# Mutating a minibinder against a nicotinate-nucleotide adenylyltransferase

The target is a probable nicotinate-nucleotide adenylyltransferase from Bacillota.

Target sequence: MIVIFGGSFNPPTIAHYQIANHILKQIDCDKFYFLPVGDRYPKKGLISSVHRVAMLKLVCEHLTNTFVSTIEVEAKKVLTTFETLTLVKSQYPNEEIAFVIGADNLEDLPNWVQYEQLIQNYKLIVFRRDDIDVDEIIHRQFKTFEHQFILLDSFEKMNVSSTEYRENLDRSDLVLNCVDQYVQQHQLYGRGE

Starting binder: MSKRYVYILHFIYYEGDELDTVAKVYDDLSEVRSTIHHFFEFAGMEGGIRLRRIFIEERELEQ

Predicted complex (target, then binder):
Amino acid sequence: MIVIFGGSFNPPTIAHYQIANHILKQIDCDKFYFLPVGDRYPKKGLISSVHRVAMLKLVCEHLTNTFVSTIEVEAKKVLTTFETLTLVKSQYPNEEIAFVIGADNLEDLPNWVQYEQLIQNYKLIVFRRDDIDVDEIIHRQFKTFEHQFILLDSFEKMNVSSTEYRENLDRSDLVLNCVDQYVQQHQLYGRGE
Amino acid sequence: MSKRYVYILHFIYYEGDELDTVAKVYDDLSEVRSTIHHFFEFAGMEGGIRLRRIFIEERELEQ
């Protein structure tokens, strides 16, 4: 199974690491990919993918069978999720492909581009949240596709965001030490000398 | 012979309680459409993003 974890990773946080680590412990992954958005993605304060990819590679050094995919970084346009997964499948035509979503994505999932082909062709790894009954949502909205969902066990995750790190110069604890050192060295997010 | 246009796509959105504004330039409307889709799909994956306004400006490029 090839697992795809998409995100801005601006920077990668302890939360991203914890989600990846939990998936790697529960699911037999042949390869796990962090898949950062390209530089054309419309988000305030998104730093160059050169730095975001470099920081993700440092995170991968702390995980097994984990890599960085540059499919969206190298794309000539902003891709939909279905287009990205189509490109992943072309690289692994004989592998099962899964992608990671949070429980709060589920209600909007039917509105995604080519939703029916997406959910028929790809597994969805759902990380739970305490305030969302994922089992109820899947039974109610996705009954014919219930077998496409892989539900992760609950786990302790730091409730932190990349925005919190970027906005709070004293919160070096929100990222792996190697990521914080990279940020300091390259004077990113108003940090370093 | 033909005029060349670019498209400026503006997003105004909440991230938590903060109101953010971003603008990006795209070469064609196909990319504008895919960007809007990716924004919504990805906003759901990252959480905490609530869109307030999207709008598009067409600008002619000189020479």
């Amino acid at each position: 199974m090839i697992v795809i974890f998409g995100g801005s990773f601006n920077p990668p946080t302890i939360a991203h690491y914890q989600i990846a680590n939990h998936i790697l412990k529960q699911i037999d992954c042949d390869k796990f990919y962090f898949l950062p958005v390209g530089d054309r993605y419309p988000k305030k304060g998104l730093i160059s993918s050169v730095h975001r990819v470099a920081m993700l590679k440092l995170v991968c050094e702390h995980l097994t069978n984990t890599f960085v995919s540059t499919i969206e970084v190298e794309a000539k346009k902003v891709l939909t999720t279905f287009e990205t997964l189509t490109l992943v499948k072309s690289q692994y035509p004989n592998e099962e492909i899964a992608f990671v979503i949070g429980a709060d994505n589920l209600e909007d999932l039917p509105n995604w581009v080519q939703y029916e082909q997406l959910i028929q062709n790809y597994k969805l790894i759902v990380f739970r949240r305490d305030d969302i009954d994922v089992d109820e949502i899947i039974h109610r909205q996705f009954k014919t596709f219930e077998h496409q969902f892989i539900l992760l066990d609950s786990f302790e995750k730091m409730n932190v965001s990349s925005t919190e790190y970027r906005e709070n110069l004293d919160r070096s604890d929100l990222v792996l030490n190697c990521v914080d050192q990279y940020v300091q060295q390259h004077q990113l997010y108003g940090r370093g000398e | 012979m033909s005029k060349r246009y670019v498209y400026i796509l503006h997003f105004i959105y909440y991230e938590g309680d903060e109101l953010d504004t971003v603008a990006k330039v795209y070469d064609d409307l196909s990319e504008v459409r895919s960007t809007i889709h990716h924004f919504f799909e990805f906003a759901g994956m990252e959480g905490g993003i609530r869109l307030r306004r999207i709008f598009i400006e067409e600008r002619e490029l000189e020479q």

Every structure and outcome here is predicted, and none comes from a measurement.

## Glu46 to Asn

What happens when Glu46, in the binder's helix, becomes a shorter, neutral Asn? The candidate ranks about level with the parent, meaning the best design so far, and is set aside. Glu46 forms a salt bridge with target Lys43 and hydrogen bonds with target Ser8, whereas Asn only grazes target Gly7. The contacts do not explain why this loss costs so little.

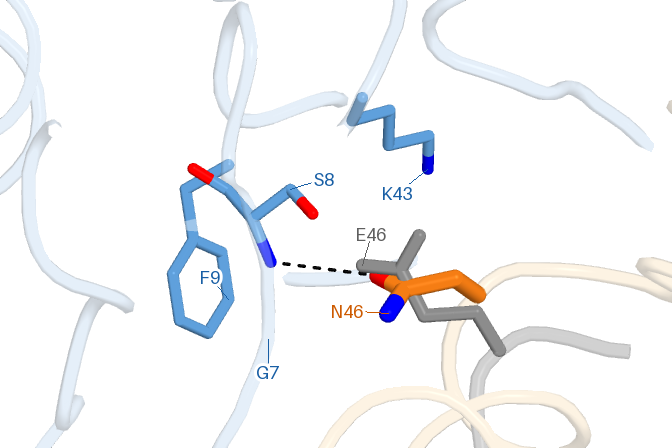
Glu46 to Asn, with the old side chain gray, the new one orange, and target Gly7, Ser8 and Lys43 blue. Each close-up shows one of several predicted models, with close polar atoms joined by dashes; the text counts only contacts that most of the models share.

## Glu31 to Arg

How does reversing a charge in the helix, Glu31 to Arg, play out? Computed binding goes down. Glu31 pairs with target Arg40, rests against target Lys77 and hydrogen-bonds to the backbone of target Val78. Arg cannot be placed reliably, but repulsion from these basic neighbors is a plausible cause.

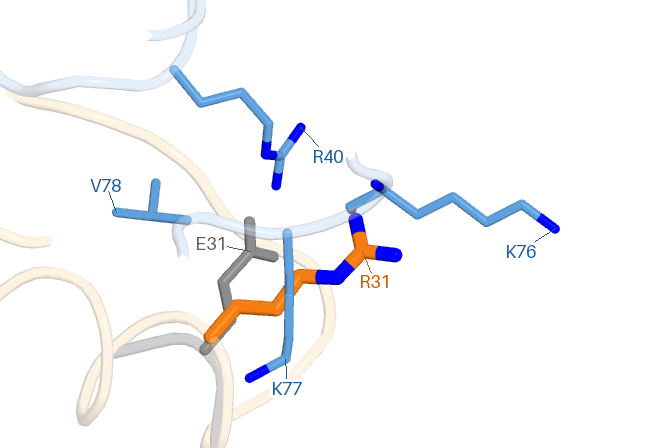
Glu31 to Arg, overlaid on the parent's pose, with target Arg40, Lys77 and Val78.

## Glu31 to Lys

What about Glu31 to Lys, with its more compact positive group? This candidate scores far below the parent. Its placement is also uncertain, though Lys likewise cannot form a salt bridge with target Arg40.

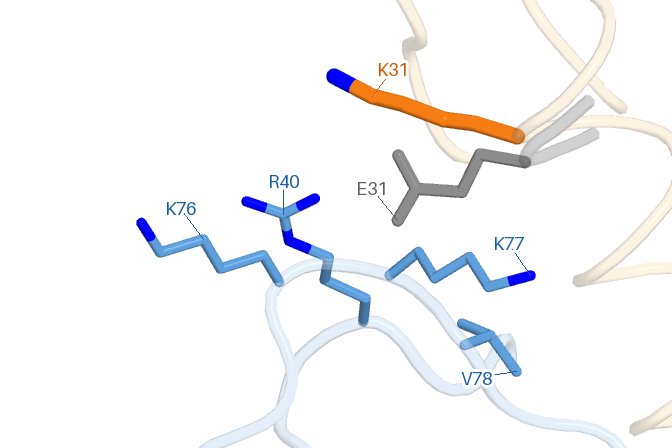
Glu31 to Lys beside target Arg40, Lys76, Lys77 and Val78.

## Lys24 to Gln

Does Lys24 to Gln, on the binder's second strand, make a difference? Computed binding holds about steady, so Lys stays. Both residues lie against target Pro42, and Gln adds hydrogen bonds to the target backbone at Arg40 and Tyr41. Binder Tyr26 meanwhile loses its own bond to the Arg40 backbone, among other shifts, so gains and losses may cancel.

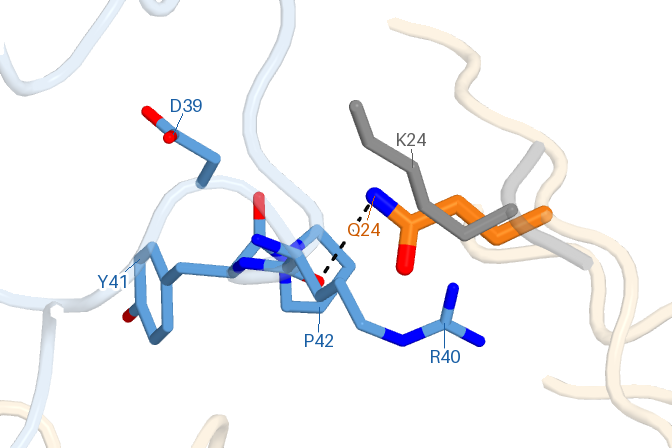
Lys24 to Gln with target Arg40, Tyr41 and Pro42.

## Tyr26 to Phe

What follows when Tyr26 to Phe removes a hydroxyl from the same strand? The ranking hardly moves, and the parent keeps Tyr. The hydrogen bond to the backbone of target Arg40 disappears, but the ring still leans on that residue, and binder Glu15 gains a salt bridge with target Arg166. The hydroxyl appears dispensable.

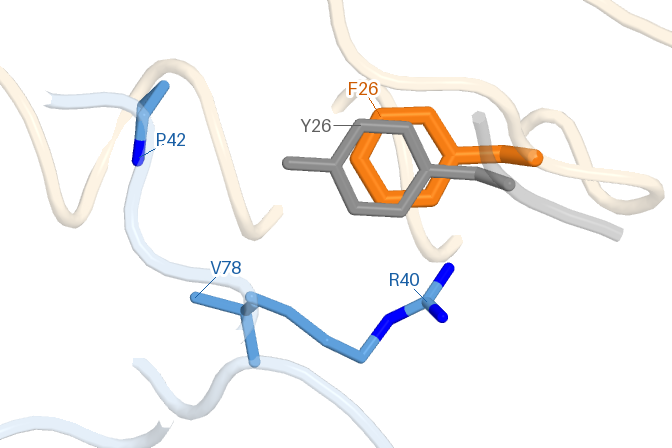
Tyr26 to Phe near target Arg40, Pro42 and Val78.

## Glu31 to Ile

How does the helix take Glu31 to Ile, a branched hydrophobic residue? The modelled interaction gets weaker. No dependable geometry emerges for Ile, but since it is neutral, repulsion cannot explain every loss here. The acid's pairing with target Arg40 probably matters in itself.

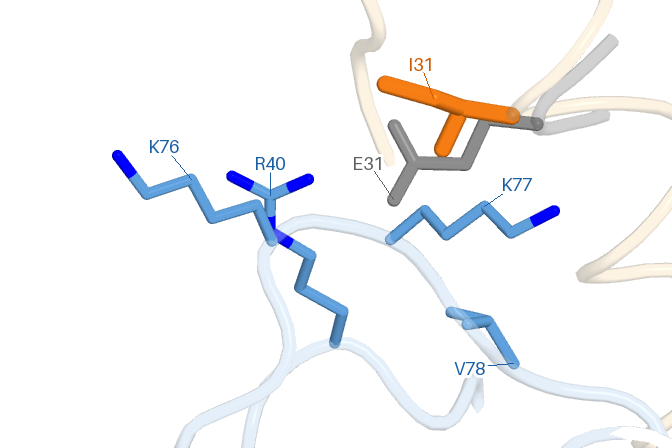
Glu31 to Ile with target Arg40, Lys77 and Val78.

## Ala43 to Val

What does a little more bulk in the helix, Ala43 to Val, do? The candidate scores about even with the parent and is not kept. Ala has no lasting contact with the target, and Val merely brushes target Asn105, which suggests a peripheral position.

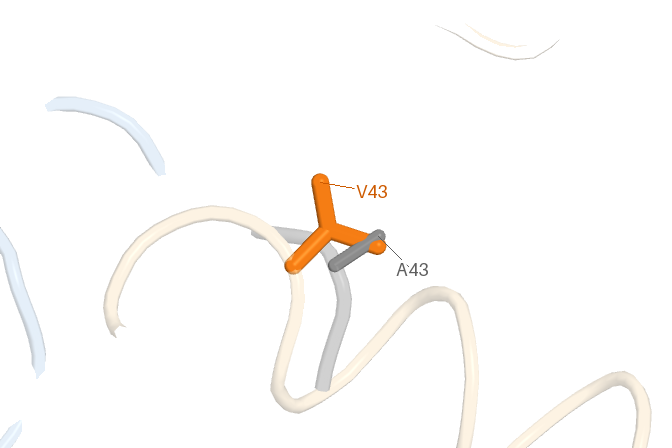
Ala43 to Val, with no target residue near enough to be drawn.

## Asp20 to His

Does the second strand respond to Asp20 to His? Computed binding is essentially unchanged, and Asp remains. His gives up the salt bridge to target Lys44 but still sits against it, so that charge pair seems to contribute little.

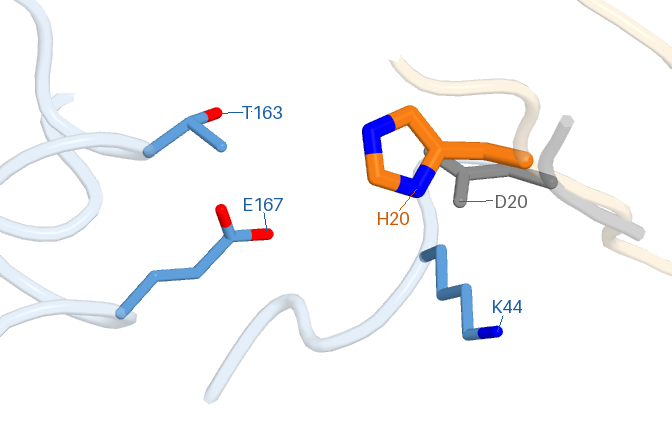
Asp20 to His with target Lys44, Thr163 and Glu167.

## Glu31 to Leu

Leu generally suits helices, so how does Glu31 to Leu fare? It ranks far worse than the parent. Like Ile, Leu offers target Arg40 no opposite charge. Its position is unresolved, so contacts cannot say why its penalty is the larger one.

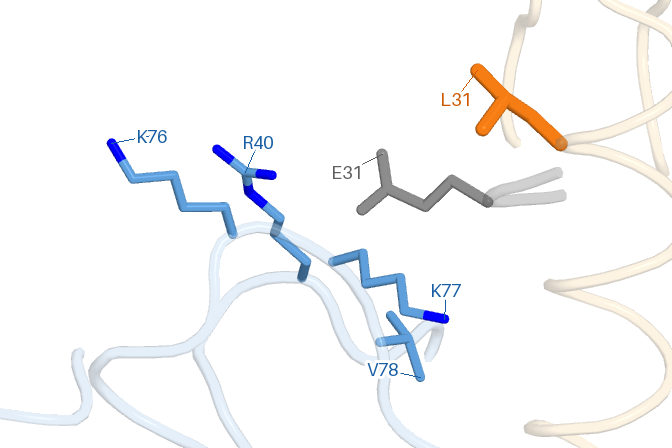
Glu31 to Leu alongside target Arg40, Lys77 and Val78.

## Tyr26 to Gly

What if Tyr26 to Gly removes this strand residue's side chain altogether? Computed binding drops sharply. The resulting arrangement is uncertain, but Gly has no ring to lay against target Arg40 and may also loosen the strand. Since Phe is tolerated, the ring looks like the valuable part.

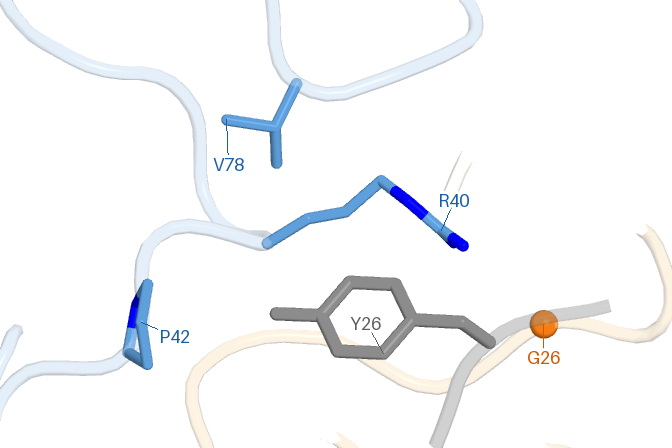
Tyr26 to Gly, superimposed on the parent's pose, with target Arg40, Pro42 and Val78.

## His38 to Lys

What comes of His38 to Lys, in the middle of the helix? The modelled interaction gets much stronger, and this candidate becomes the parent. His38 hydrogen-bonds to target Glu72 and touches target Val37, Tyr41 and Val78. Lys makes a salt bridge with Glu72, trades Val37 for target Thr80 and bonds to the backbone of target Leu79. Its flexible chain probably preserves the packing while bringing a full positive charge to the acid.

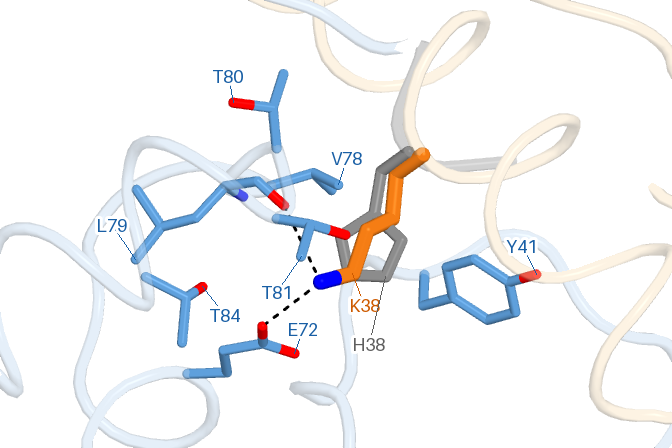
His38 to Lys among target Tyr41, Glu72, Val78, Leu79 and Thr80.

## Tyr26 to Trp

With binder Lys38 in place, how does a larger ring on the strand, Tyr26 to Trp, compare? It scores below the parent. Trp still meets target Arg40 but lacks the bond to its backbone, and despite new packing elsewhere, binder Glu31 loses its bond to target Val78. Phe also lacks the Arg40 bond, so bulk is the likelier cause.

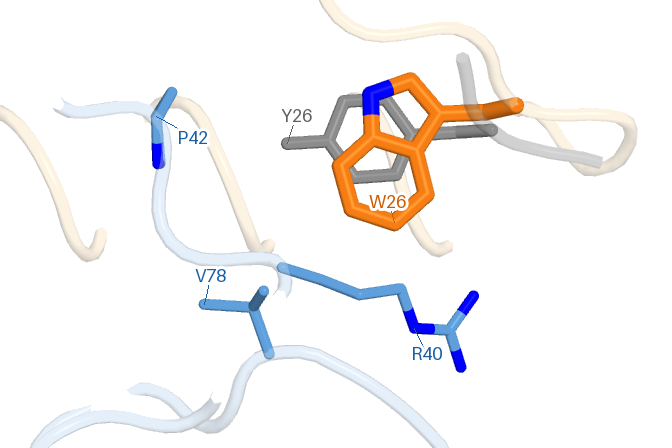
Tyr26 to Trp beside target Arg40, Pro42 and Val78.

## Glu41 to Phe

What is the effect of Glu41 to Phe, which turns a helix acid into an aromatic residue? Computed binding falls. Both side chains touch target Trp112, and Phe adds packing with target Phe99 and Asn105. It forfeits the hydrogen bonds to target Thr81 and Val113, however, and the added packing apparently cannot replace them.

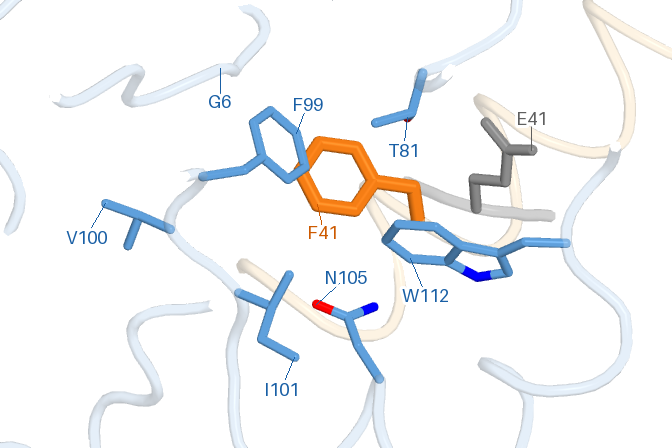
Glu41 to Phe with target Thr81, Phe99, Asn105 and Trp112.

## Asp20 to His alongside Lys38

Does Asp20 to His behave differently now that the parent carries Lys38? It again ranks about the same and is left out. As before, this strand position keeps touching target Lys44 while losing the salt bridge.

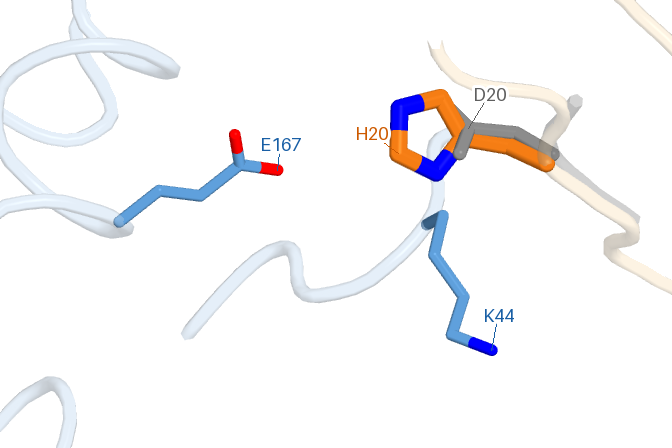
Asp20 to His near target Lys44 and Glu167.

## Glu15 to Arg

Where does a charge reversal on the first strand, Glu15 to Arg, lead? The modelled interaction becomes much weaker. Glu15 pairs with target Lys43 and hydrogen-bonds to target Thr163, while Arg pairs with target Glu167 instead. Binder Glu41 and Glu46 also lose bonds to the target backbone, suggesting that the disturbance spreads to the helix.

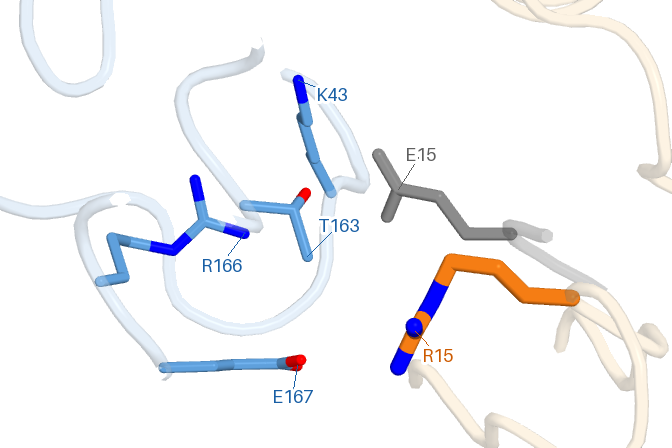
Glu15 to Arg with target Lys43, Thr163, Arg166 and Glu167.

## Phe39 to Leu

How much does Phe39 to Leu, a hydrophobic swap in the helix, matter? The candidate lands far below the parent. Leu actually makes fuller contact with target Tyr41 and Pro42, which Phe only skims. Yet binder Phe11 parts from Pro42, and binder Ser34 and Lys38 also lose contacts. Phe39 may brace the binder's fold and so position other residues.

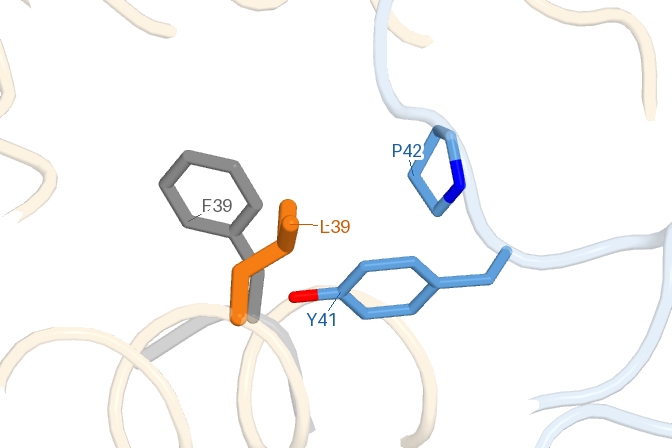
Phe39 to Leu beside target Tyr41 and Pro42.

## Phe42 to Val

And what of Phe42 to Val, a turn further along the helix? Computed binding goes up, and the mutation is kept. Phe lies against target Gly6, Gly7 and Val37, whereas Val settles on target Tyr41, and binder Met45 now reaches target Gly6 and Asn105. The smaller residue may let the helix seat better, even though binder Ser34 and Glu41 lose bonds to target Val78 and Val113, respectively.

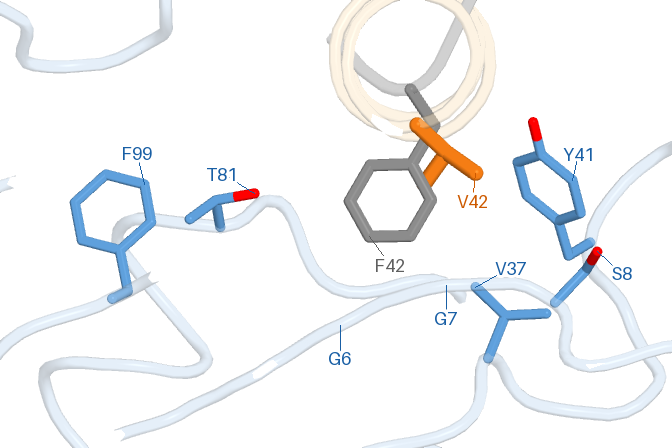
Phe42 to Val with target Gly6, Gly7, Val37 and Tyr41.

## The resulting design and what the predictions favor

The best design carries His38 to Lys and Phe42 to Val. It ranks far better than the start, and its interface is predicted with confidence.

Final binder: MSKRYVYILHFIYYEGDELDTVAKVYDDLSEVRSTIHKFFEVAGMEGGIRLRRIFIEERELEQ

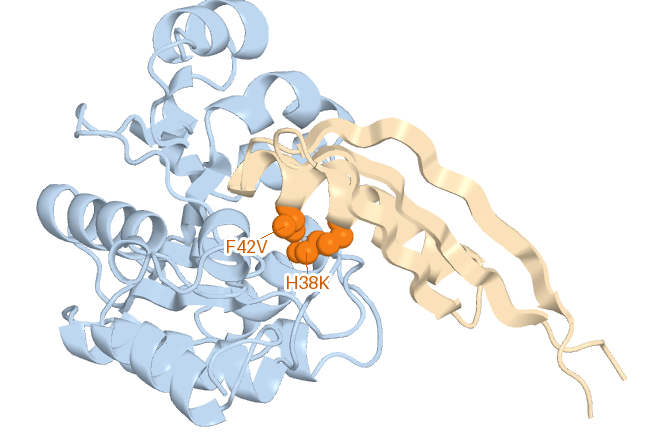
The whole final complex, with the target pale blue, the binder pale orange, and binder Lys38 and Val42 as orange spheres.

The predictions favor charges matched to their local partners: binder Lys38 with target Glu72, binder Glu31 with target Arg40, and binder Glu15 with target Lys43. At binder position 41, they prefer Glu, bonded to target Thr81, over Phe.

For shape, they favor Tyr or Phe at binder position 26, Phe at 39 and the smaller Val at 42. Binder positions 20, 24, 43 and 46 tolerate the substitutions tried without benefiting. The changes to avoid in the binder are removing the acid at 31, reversing the charge at 15, deleting or enlarging the ring at 26, and swapping Phe39 for Leu, however little that ring touches the target.